The surface covered by the binder consisted of an exposed β-strand edge and the neighboring helix of an AsnC family transcriptional regulator from Halobacteria. The binder was a 70-residue miniprotein. All structures and binding outcomes described here came from a structure prediction model, and none was measured in an experiment.

Target sequence: MVDAYAMIDAATGTSAEVCETLRDAEGIAAAYVITGDFDVIVELTGDDPHDLLETVTTTIRPLEGVGTTRTYVCID

Starting binder sequence: RMNAEEWVALVEEVFGVELRLIAREIDEDNIRTLTYESKDGNTLLWIEFPANPDGSDDYDRAIVIIRMRR

Backbone model:
């Protein structure tokens, strides 16, 4: 089991909607609207690093409003 | 633990990109950083690992960061 965190840049006015959608998605353990350089942070879970990255490409990035993502993979 | 080449291969497979090593650095704390970038500049893979006392890289304590621009 592997964890990761993704920081998400969202288009103006979309942060709450992006966050709410991701909160219910498979492979996402938590989602929050945040302050700072990024707008939403999510906690990713999966069986291996492939699953975590696939969630980013297939579930997060296709959402309307999502721009740049930055994924931190937990190695512990 | 995955080494740098294995991380590159995984990111290339999942994101459908080809990565090139664009930077290799060591800071004052003996942390080695490798930076890979896709040809279009939209995917960046950043791997940091501390050196073991013997000077080898410690992949068990690596930090892996992947940035993807839209």
């Amino acid at each position: 089991m592997v964890d990761a965190y993704a920081m998400i840049d969202a288009a103006t006015g979309t942060s709450a909607e992006v966050c709410e959608t991701l909160r219910d998605a498979e492979g996402i353990a938590a989602a929050y609207v945040i302050t700072g350089d990024f707008d939403v942070i999510v906690e990713l879970t999966g069986d291996d690093p492939h699953d975590l990255l696939e969630t980013v490409t297939t579930t997060i990035r296709p959402l309307e409003g999502v721009g740049t993502t930055r994924t931190y993979v937990c190695i512990d | 633990r995955m080494n740098a080449e294995e991380w590159v291969a995984l990111v290339e497979e999942v994101f459908g990109v080809e990565l090139r090593l664009i930077a290799r650095e060591i800071d004052e704390d003996n942390i080695r950083t490798l930076t890979y970038e896709s040809k279009d500049g939209n995917t960046l893979l950043w791997i940091e690992f501390p050196a073991n006392p013997d000077g080898s890289d410690d992949y068990d304590r690596a930090i892996v960061i992947i940035r993807m621009r839209r």

In the starting model, the binder's fourth strand paired with the target's strand through backbone hydrogen bonds to Thr69, Thr71 and Val73. From the binder's first helix, Trp7, Leu10, Val14 and Phe15 covered a patch formed by target Pro49, His50, Leu53, Thr57, Val73 and Ile75. Every variant was made by editing the reference, meaning the best binder so far, and was compared with it. The starting design was the first reference.

Variant 1, p.Asn52Tyr + p.Asp57Pro, altered two loop residues that had no lasting contact with the target. The calculation neither favored nor disfavored it, and the reference was kept. The new residues also stayed off the interface, which probably explains the result, although binder Val14 picked up a contact with target Glu54.

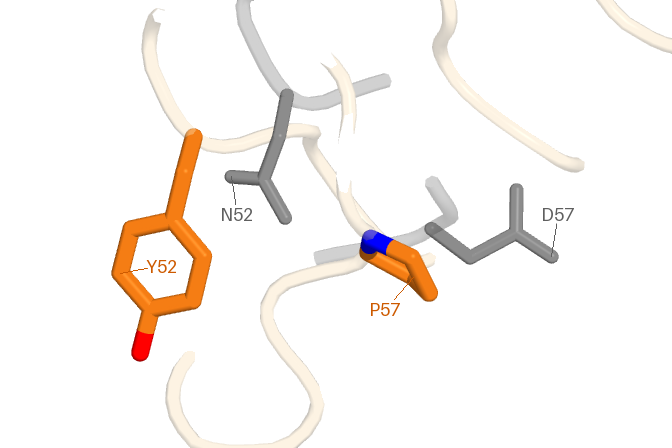
The p.Asn52Tyr + p.Asp57Pro sites, with old side chains gray and new ones orange; target residues, blue in close-ups, are too distant to appear here. The close-ups each come from a single predicted structure, whose polar contacts are dashed; the text counts only contacts that most of the models share.

Variant 2 carried p.Val64Leu in the pairing strand, where valine had made a backbone hydrogen bond to target Val73 and rested against Val73 and Ile75. It was predicted to bind far more tightly and became the reference. Leucine kept the hydrogen bond but not the steady packing, and binder Trp7 lost target Val73. However, binder Ala62 gained a backbone bond to target Ile75, while binder Val14 and Phe15 reached target Glu54 and Val56, respectively. The longer side chain may have reseated the binder so that the strand pairing extended further.

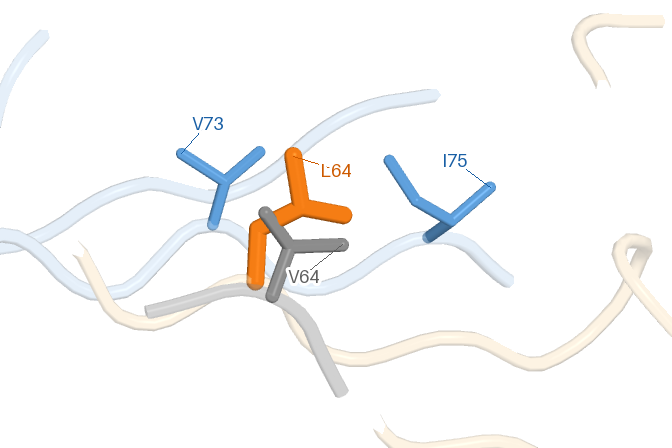
The p.Val64Leu edit beside target Val73 and Ile75.

Variant 3 combined p.Asp60Asn + p.Ala62Leu + p.Leu64Tyr. Binder Asp60 had grazed target Ile75 and Asp76, while Ala62 and Leu64 had paired with target Ile75 and Val73. This set was strongly disfavored by the calculation and was dropped. Both backbone bonds disappeared, Asn60 lost contact, and Tyr64 leaned on target Ile75. The bulkier side chains plausibly pried this end of the strand away, though no single edit could be blamed.

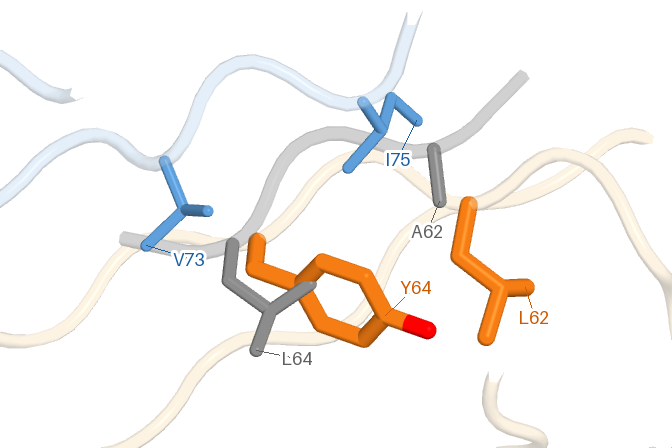
The p.Leu64Tyr and p.Ala62Leu edits with target Val73 and Ile75.

In variant 4, p.Trp7Tyr + p.Leu10Thr + p.Ile66Ser, the tryptophan had touched target Pro49 and Ile75, the leucine had covered target Pro49, His50 and Leu53, and the isoleucine had paired with target Thr71. The variant underperformed severely in silico and was discarded. It could not be placed reliably on the target, so no new contacts could be read. Making three hydrophobic residues smaller and more polar may have undermined the binding face or the fold.

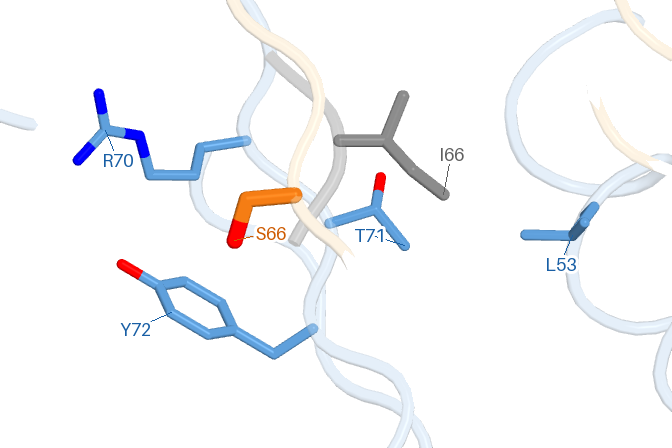
The p.Ile66Ser edit, overlaid on the reference's pose, near target Leu53, Arg70, Thr71 and Tyr72.

Variant 5 was p.Met68Ser. Methionine had lain against target Arg61 and used its backbone to bond with Arg61 and Thr69. Predicted binding was essentially unchanged, and the reference stood. Serine still paired with target Thr69, touched target Arg61 and hydrogen-bonded to it, suggesting that a long side chain was dispensable here.

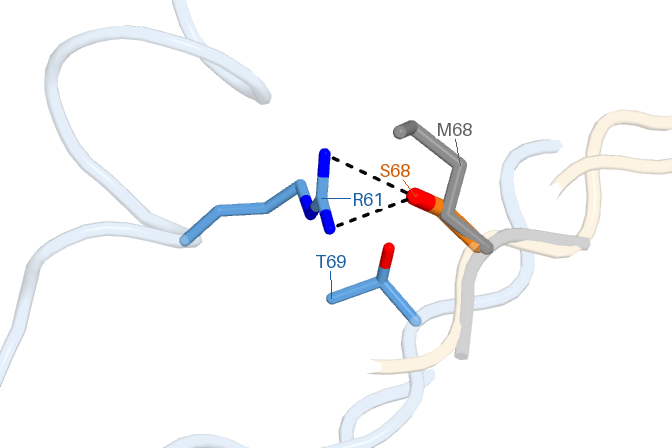
The p.Met68Ser edit next to target Arg61 and Thr69.

Variant 6, p.Arg67Glu, reversed the charge of a strand residue that had contacted target Thr68 and sat close to target Arg70. The edit was expected to help and was carried forward. Glutamate kept the Thr68 contact and formed a salt bridge with target Arg70. Turning repulsion into attraction apparently outweighed the loss of hydrogen bonds from the binder's own Arg70 to the backbone of target Arg61 and Val66.

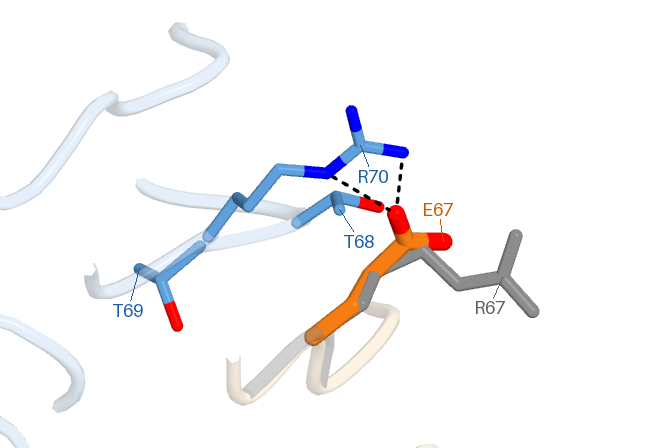
The p.Arg67Glu edit with target Thr68, Thr69 and Arg70.

Variant 7 introduced p.Arg61Ala + p.Met68Ile. The binder's Arg61, in a loop, had only brushed target Ile75 and Asp76, and Met68 had engaged target Arg61 and Thr69. The pair outperformed the reference in silico and was adopted. Both new residues kept their predecessors' contacts, leaving the gain unexplained. Isoleucine's preference for strands or the removal of a flexible, charged side chain could have contributed.

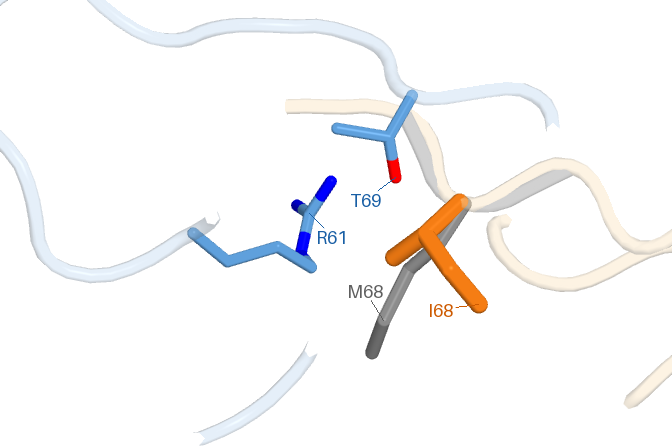
The p.Met68Ile edit beside target Arg61 and Thr69.

Variant 8, p.Ala62Pro + p.Ile68Ser, changed both ends of the pairing strand, where alanine had bonded to target Ile75 and isoleucine to target Arg61 and Thr69. It was predicted to bind more weakly and was set aside. Both positions retained their partners, but binder Leu64 lost a contact with target Ile75 that was present in the reference. Proline's rigid ring may have distorted the strand nearby.

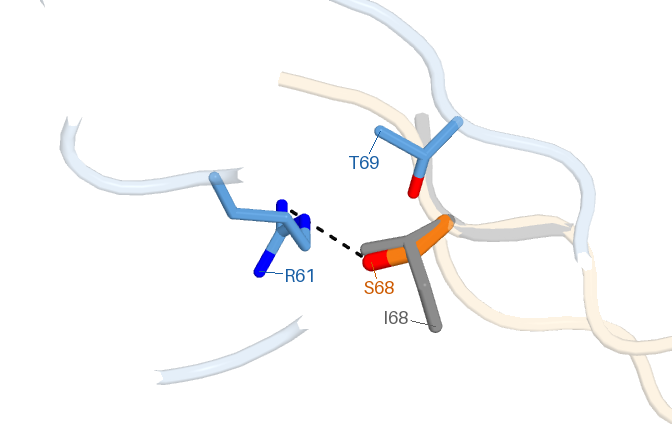
The p.Ile68Ser edit with target Arg61 and Thr69.

Variant 9 made the single edit p.Ile66Val, at a residue whose backbone had paired with target Thr71. The calculation disfavored it, so isoleucine stayed. Valine preserved that bond, and binder Glu67 added packing against target Arg70. The contacts did not account for the decline.

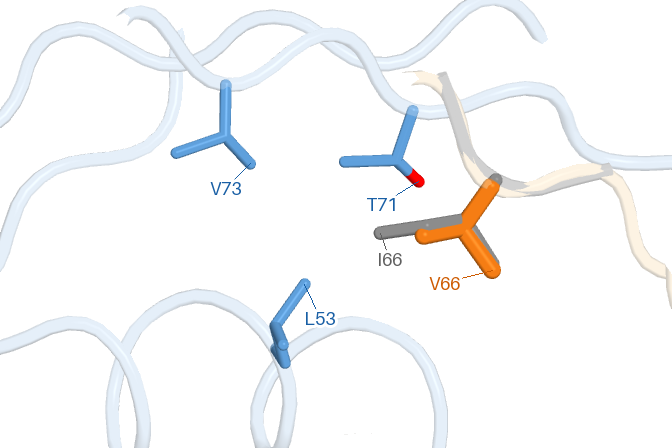
The p.Ile66Val edit among target Leu53, Thr71 and Val73.

Variant 10 was p.Tyr59Arg + p.Ile63Phe. The loop tyrosine had skimmed target Ile75, and the strand isoleucine had touched target Cys74. It performed about as well as the reference in silico and was not adopted. Binder Arg59 made no lasting contact, whereas Phe63 reached target Tyr72 as well as Cys74. Either the added aromatic contact was worth little or the other edit offset it.

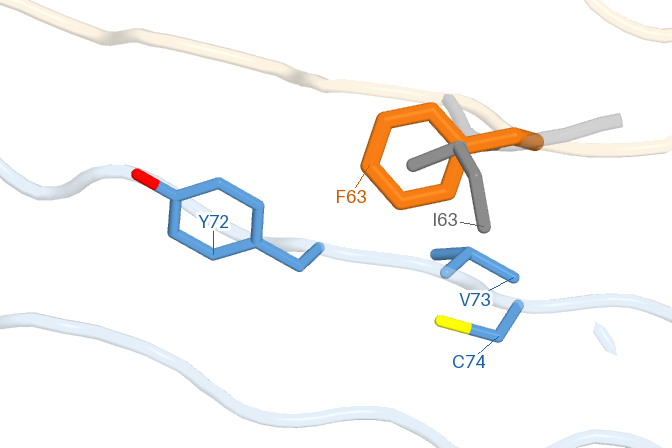
The p.Ile63Phe edit near target Tyr72, Val73 and Cys74.

Variant 11 brought together p.Glu13Arg + p.Leu64Val + p.Ile68Glu. Binder Glu13, on the helix, had lightly touched target His50, Leu64 had engaged target Val73 and Ile75, and Ile68 had met target Arg61 and Thr69. The combination was expected to hurt and was rejected. Contacts at positions 13 and 68 were unchanged, with no salt bridge from the new glutamate. Target Ile75, however, lost its packing with binder residues 7 and 64 and its backbone bond to Ala62. This partly reversed variant 2, making valine a plausible but unproven cause.

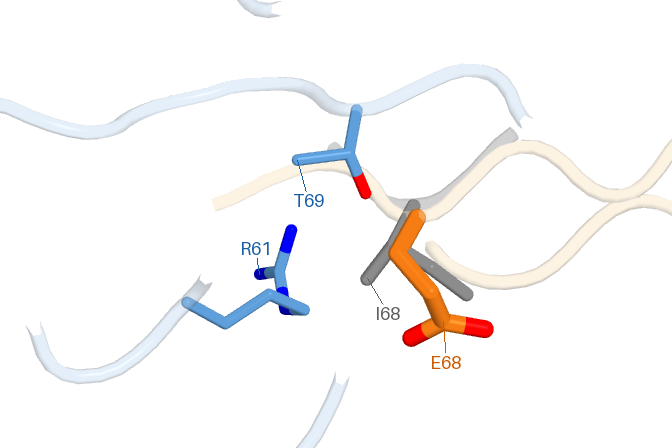
The p.Ile68Glu edit beside target Arg61 and Thr69.

Variant 12 carried p.Phe15Val + p.Ile65Lys + p.Arg70Lys. The phenylalanine had covered target Leu53, Val56 and Thr57, the isoleucine had lain against target Arg70 and Tyr72, and the terminal arginine had made only glancing contacts. Binding was predicted to be weaker, and the reference was retained. Binder Val15 scarcely reached target Thr57, Lys65 kept only target Tyr72, and Lys70 remained peripheral. Lost hydrophobic coverage and a positive charge near target Arg70 were both reasonable explanations.

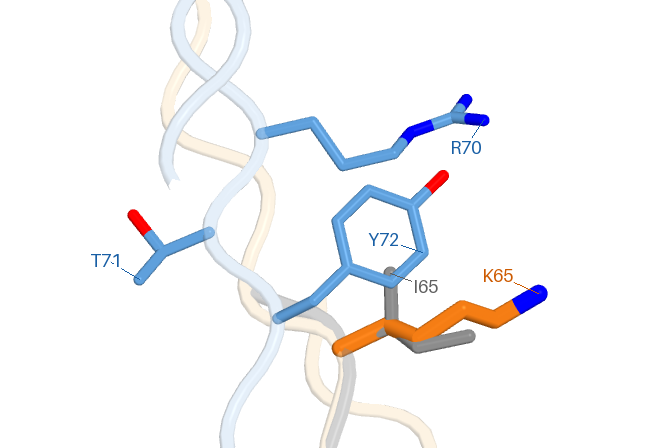
The p.Ile65Lys edit with target Arg70, Thr71 and Tyr72.

Variant 13, p.Leu34Thr + p.Ala61Arg + p.Ile68Met, changed a second-strand leucine outside the interface, an alanine at the fringe of target Ile75 and Asp76, and an isoleucine bonded to target Arg61 and Thr69. It underperformed in silico and was dropped. The edited positions made the same contacts as before, but binder Leu64 lost target Ile75, and binder Arg70 approached the like-charged target Arg61. The result was consistent with undoing variant 7, although Thr34 might also have mattered.

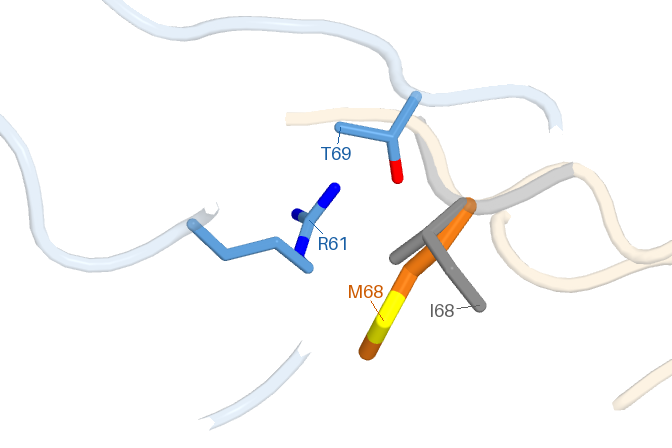
The p.Ile68Met edit next to target Arg61 and Thr69.

Variant 14 consisted of p.Glu13Ala + p.Glu67Ala + p.Arg70His. Binder Glu67 had touched target Thr68 and held the salt bridge to target Arg70, while the other two residues had been marginal at the interface. The calculation disfavored it by a wide margin, leaving the reference in place. Ala13 lost contact and the salt bridge vanished, although binder His70 met target Gly67 and Thr68, and binder Trp46 met target Arg70. Given variant 6, the missing charge pair was the likeliest cause.

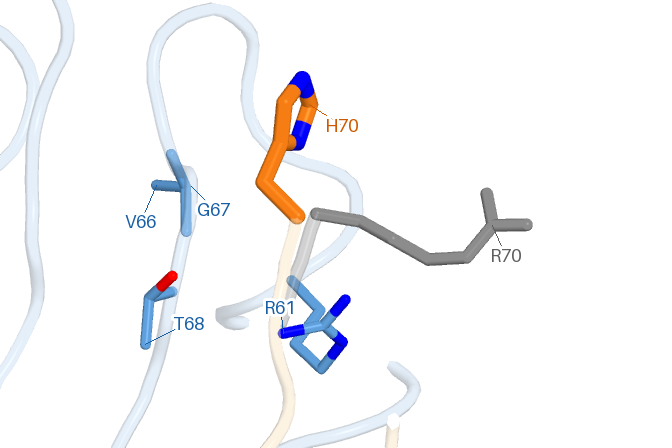
The p.Arg70His edit near target Arg61, Val66, Gly67 and Thr68.

Variant 15 applied p.Ile68Ser alone, at the residue facing target Arg61 and Thr69. It was expected neither to help nor to hurt, and isoleucine was kept. Serine preserved the backbone bonds and added a side-chain hydrogen bond to target Arg61. This tolerance pointed to proline as the liability in variant 8, and hinted that p.Arg61Ala had mattered in variant 7.

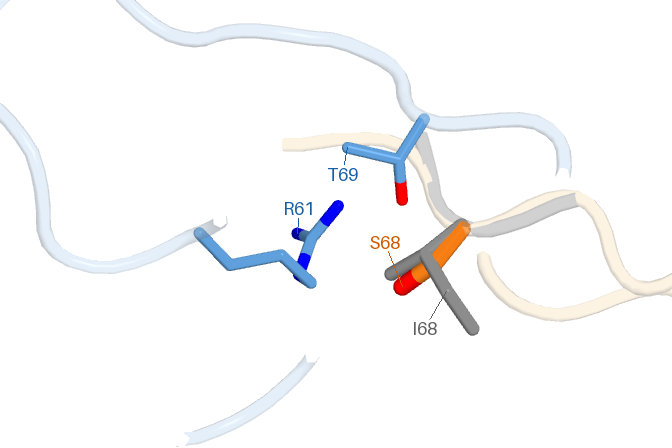
The p.Ile68Ser edit facing target Arg61 and Thr69.

Variant 16 combined p.Trp7His + p.Leu44Thr + p.Ile66Val. In the reference, Trp7 had touched target Pro49, Val73 and Ile75, Leu44 in the third strand had no steady partner, and Ile66 had paired with target Thr71. The variant was favored by the calculation and became the reference. His7 kept only target Ile75, Thr44 stayed off the interface, and Val66 maintained the pairing. Binder Met2 gained target Ile75 and Glu67 settled against target Arg70, while Leu10 lost target Leu53. These shifts offered no clear explanation. Because p.Ile66Val alone had been disfavored, the accompanying edits presumably outweighed it or altered its effect.

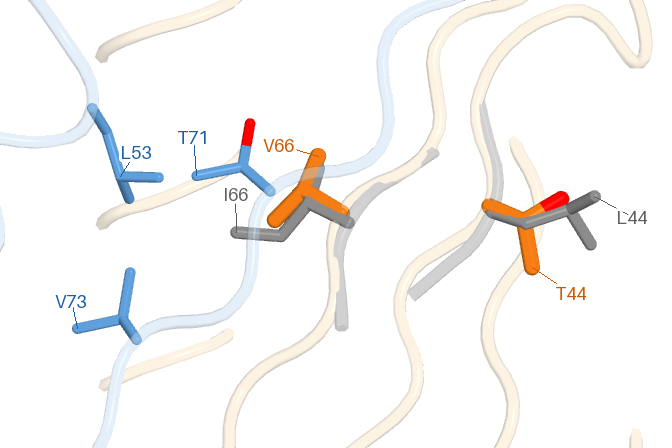
The p.Ile66Val and p.Leu44Thr edits with target Leu53, Thr71 and Val73.

Variant 17, p.Val66Leu, enlarged the residue paired with target Thr71. Predicted binding stayed about level, and valine was retained. The backbone bond persisted, binder Leu10 regained target Leu53, Val14 exchanged target His50 for Thr57, and Glu67 lost its packing against target Arg70. These changes may have cancelled out.

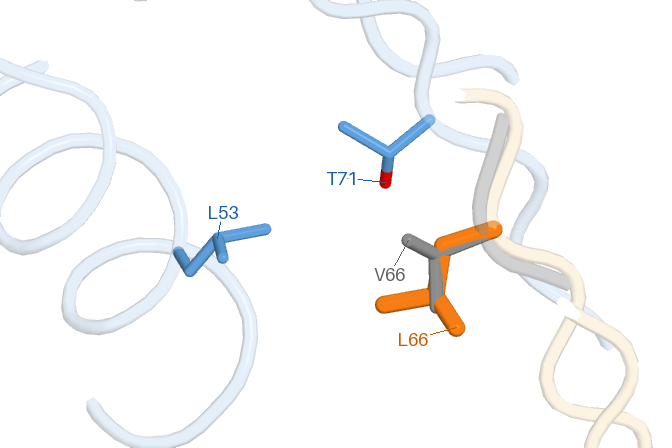
The p.Val66Leu edit beside target Leu53 and Thr71.

The best design overall was variant 16, which had a confidently modelled interface and was predicted to bind far more tightly than the start. It carried p.Trp7His + p.Leu44Thr + p.Arg61Ala + p.Val64Leu + p.Ile66Val + p.Arg67Glu + p.Met68Ile.

Final binder sequence: RMNAEEHVALVEEVFGVELRLIAREIDEDNIRTLTYESKDGNTTLWIEFPANPDGSDDYDAAILIVEIRR

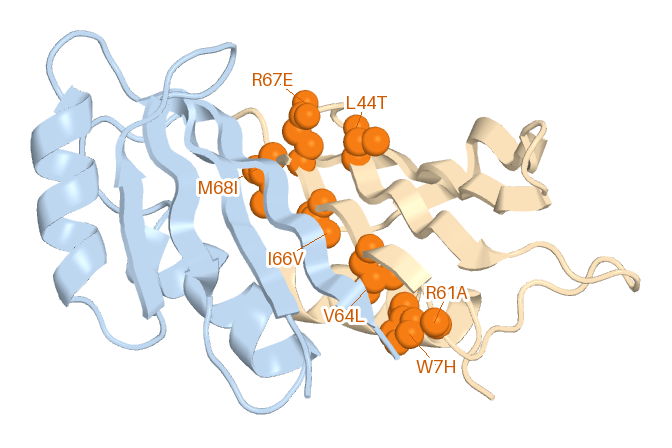
The final complex, with the target pale blue, the binder pale orange and side chains that differ from the start as orange spheres.

For this target, the predictions favored an extended strand pairing, with binder positions 62, 64, 66 and 68 bonded through their backbones to target Ile75, Val73, Thr71 and Thr69. The best-supported side chains, each isolated by a single edit, were leucine at 64 and glutamate at 67, opposite target Arg70. Alanine suited positions 61 and 62, and position 68 accepted isoleucine or serine. Position 66 was aliphatic in every reference, with no consistent preference in size. Hydrophobic binder residues at 10, 14 and 15 covered the target helix and Ile65 lay against target Arg70 and Tyr72, while position 7 did not require tryptophan.

The predictions disfavored a positive charge at binder position 67. On the weaker evidence of combined edits, they also argued against alanine at 67, lysine at 65, proline or added bulk at 62, tyrosine at 64, a small residue at 15, and making positions 7, 10 and 66 more polar all at once.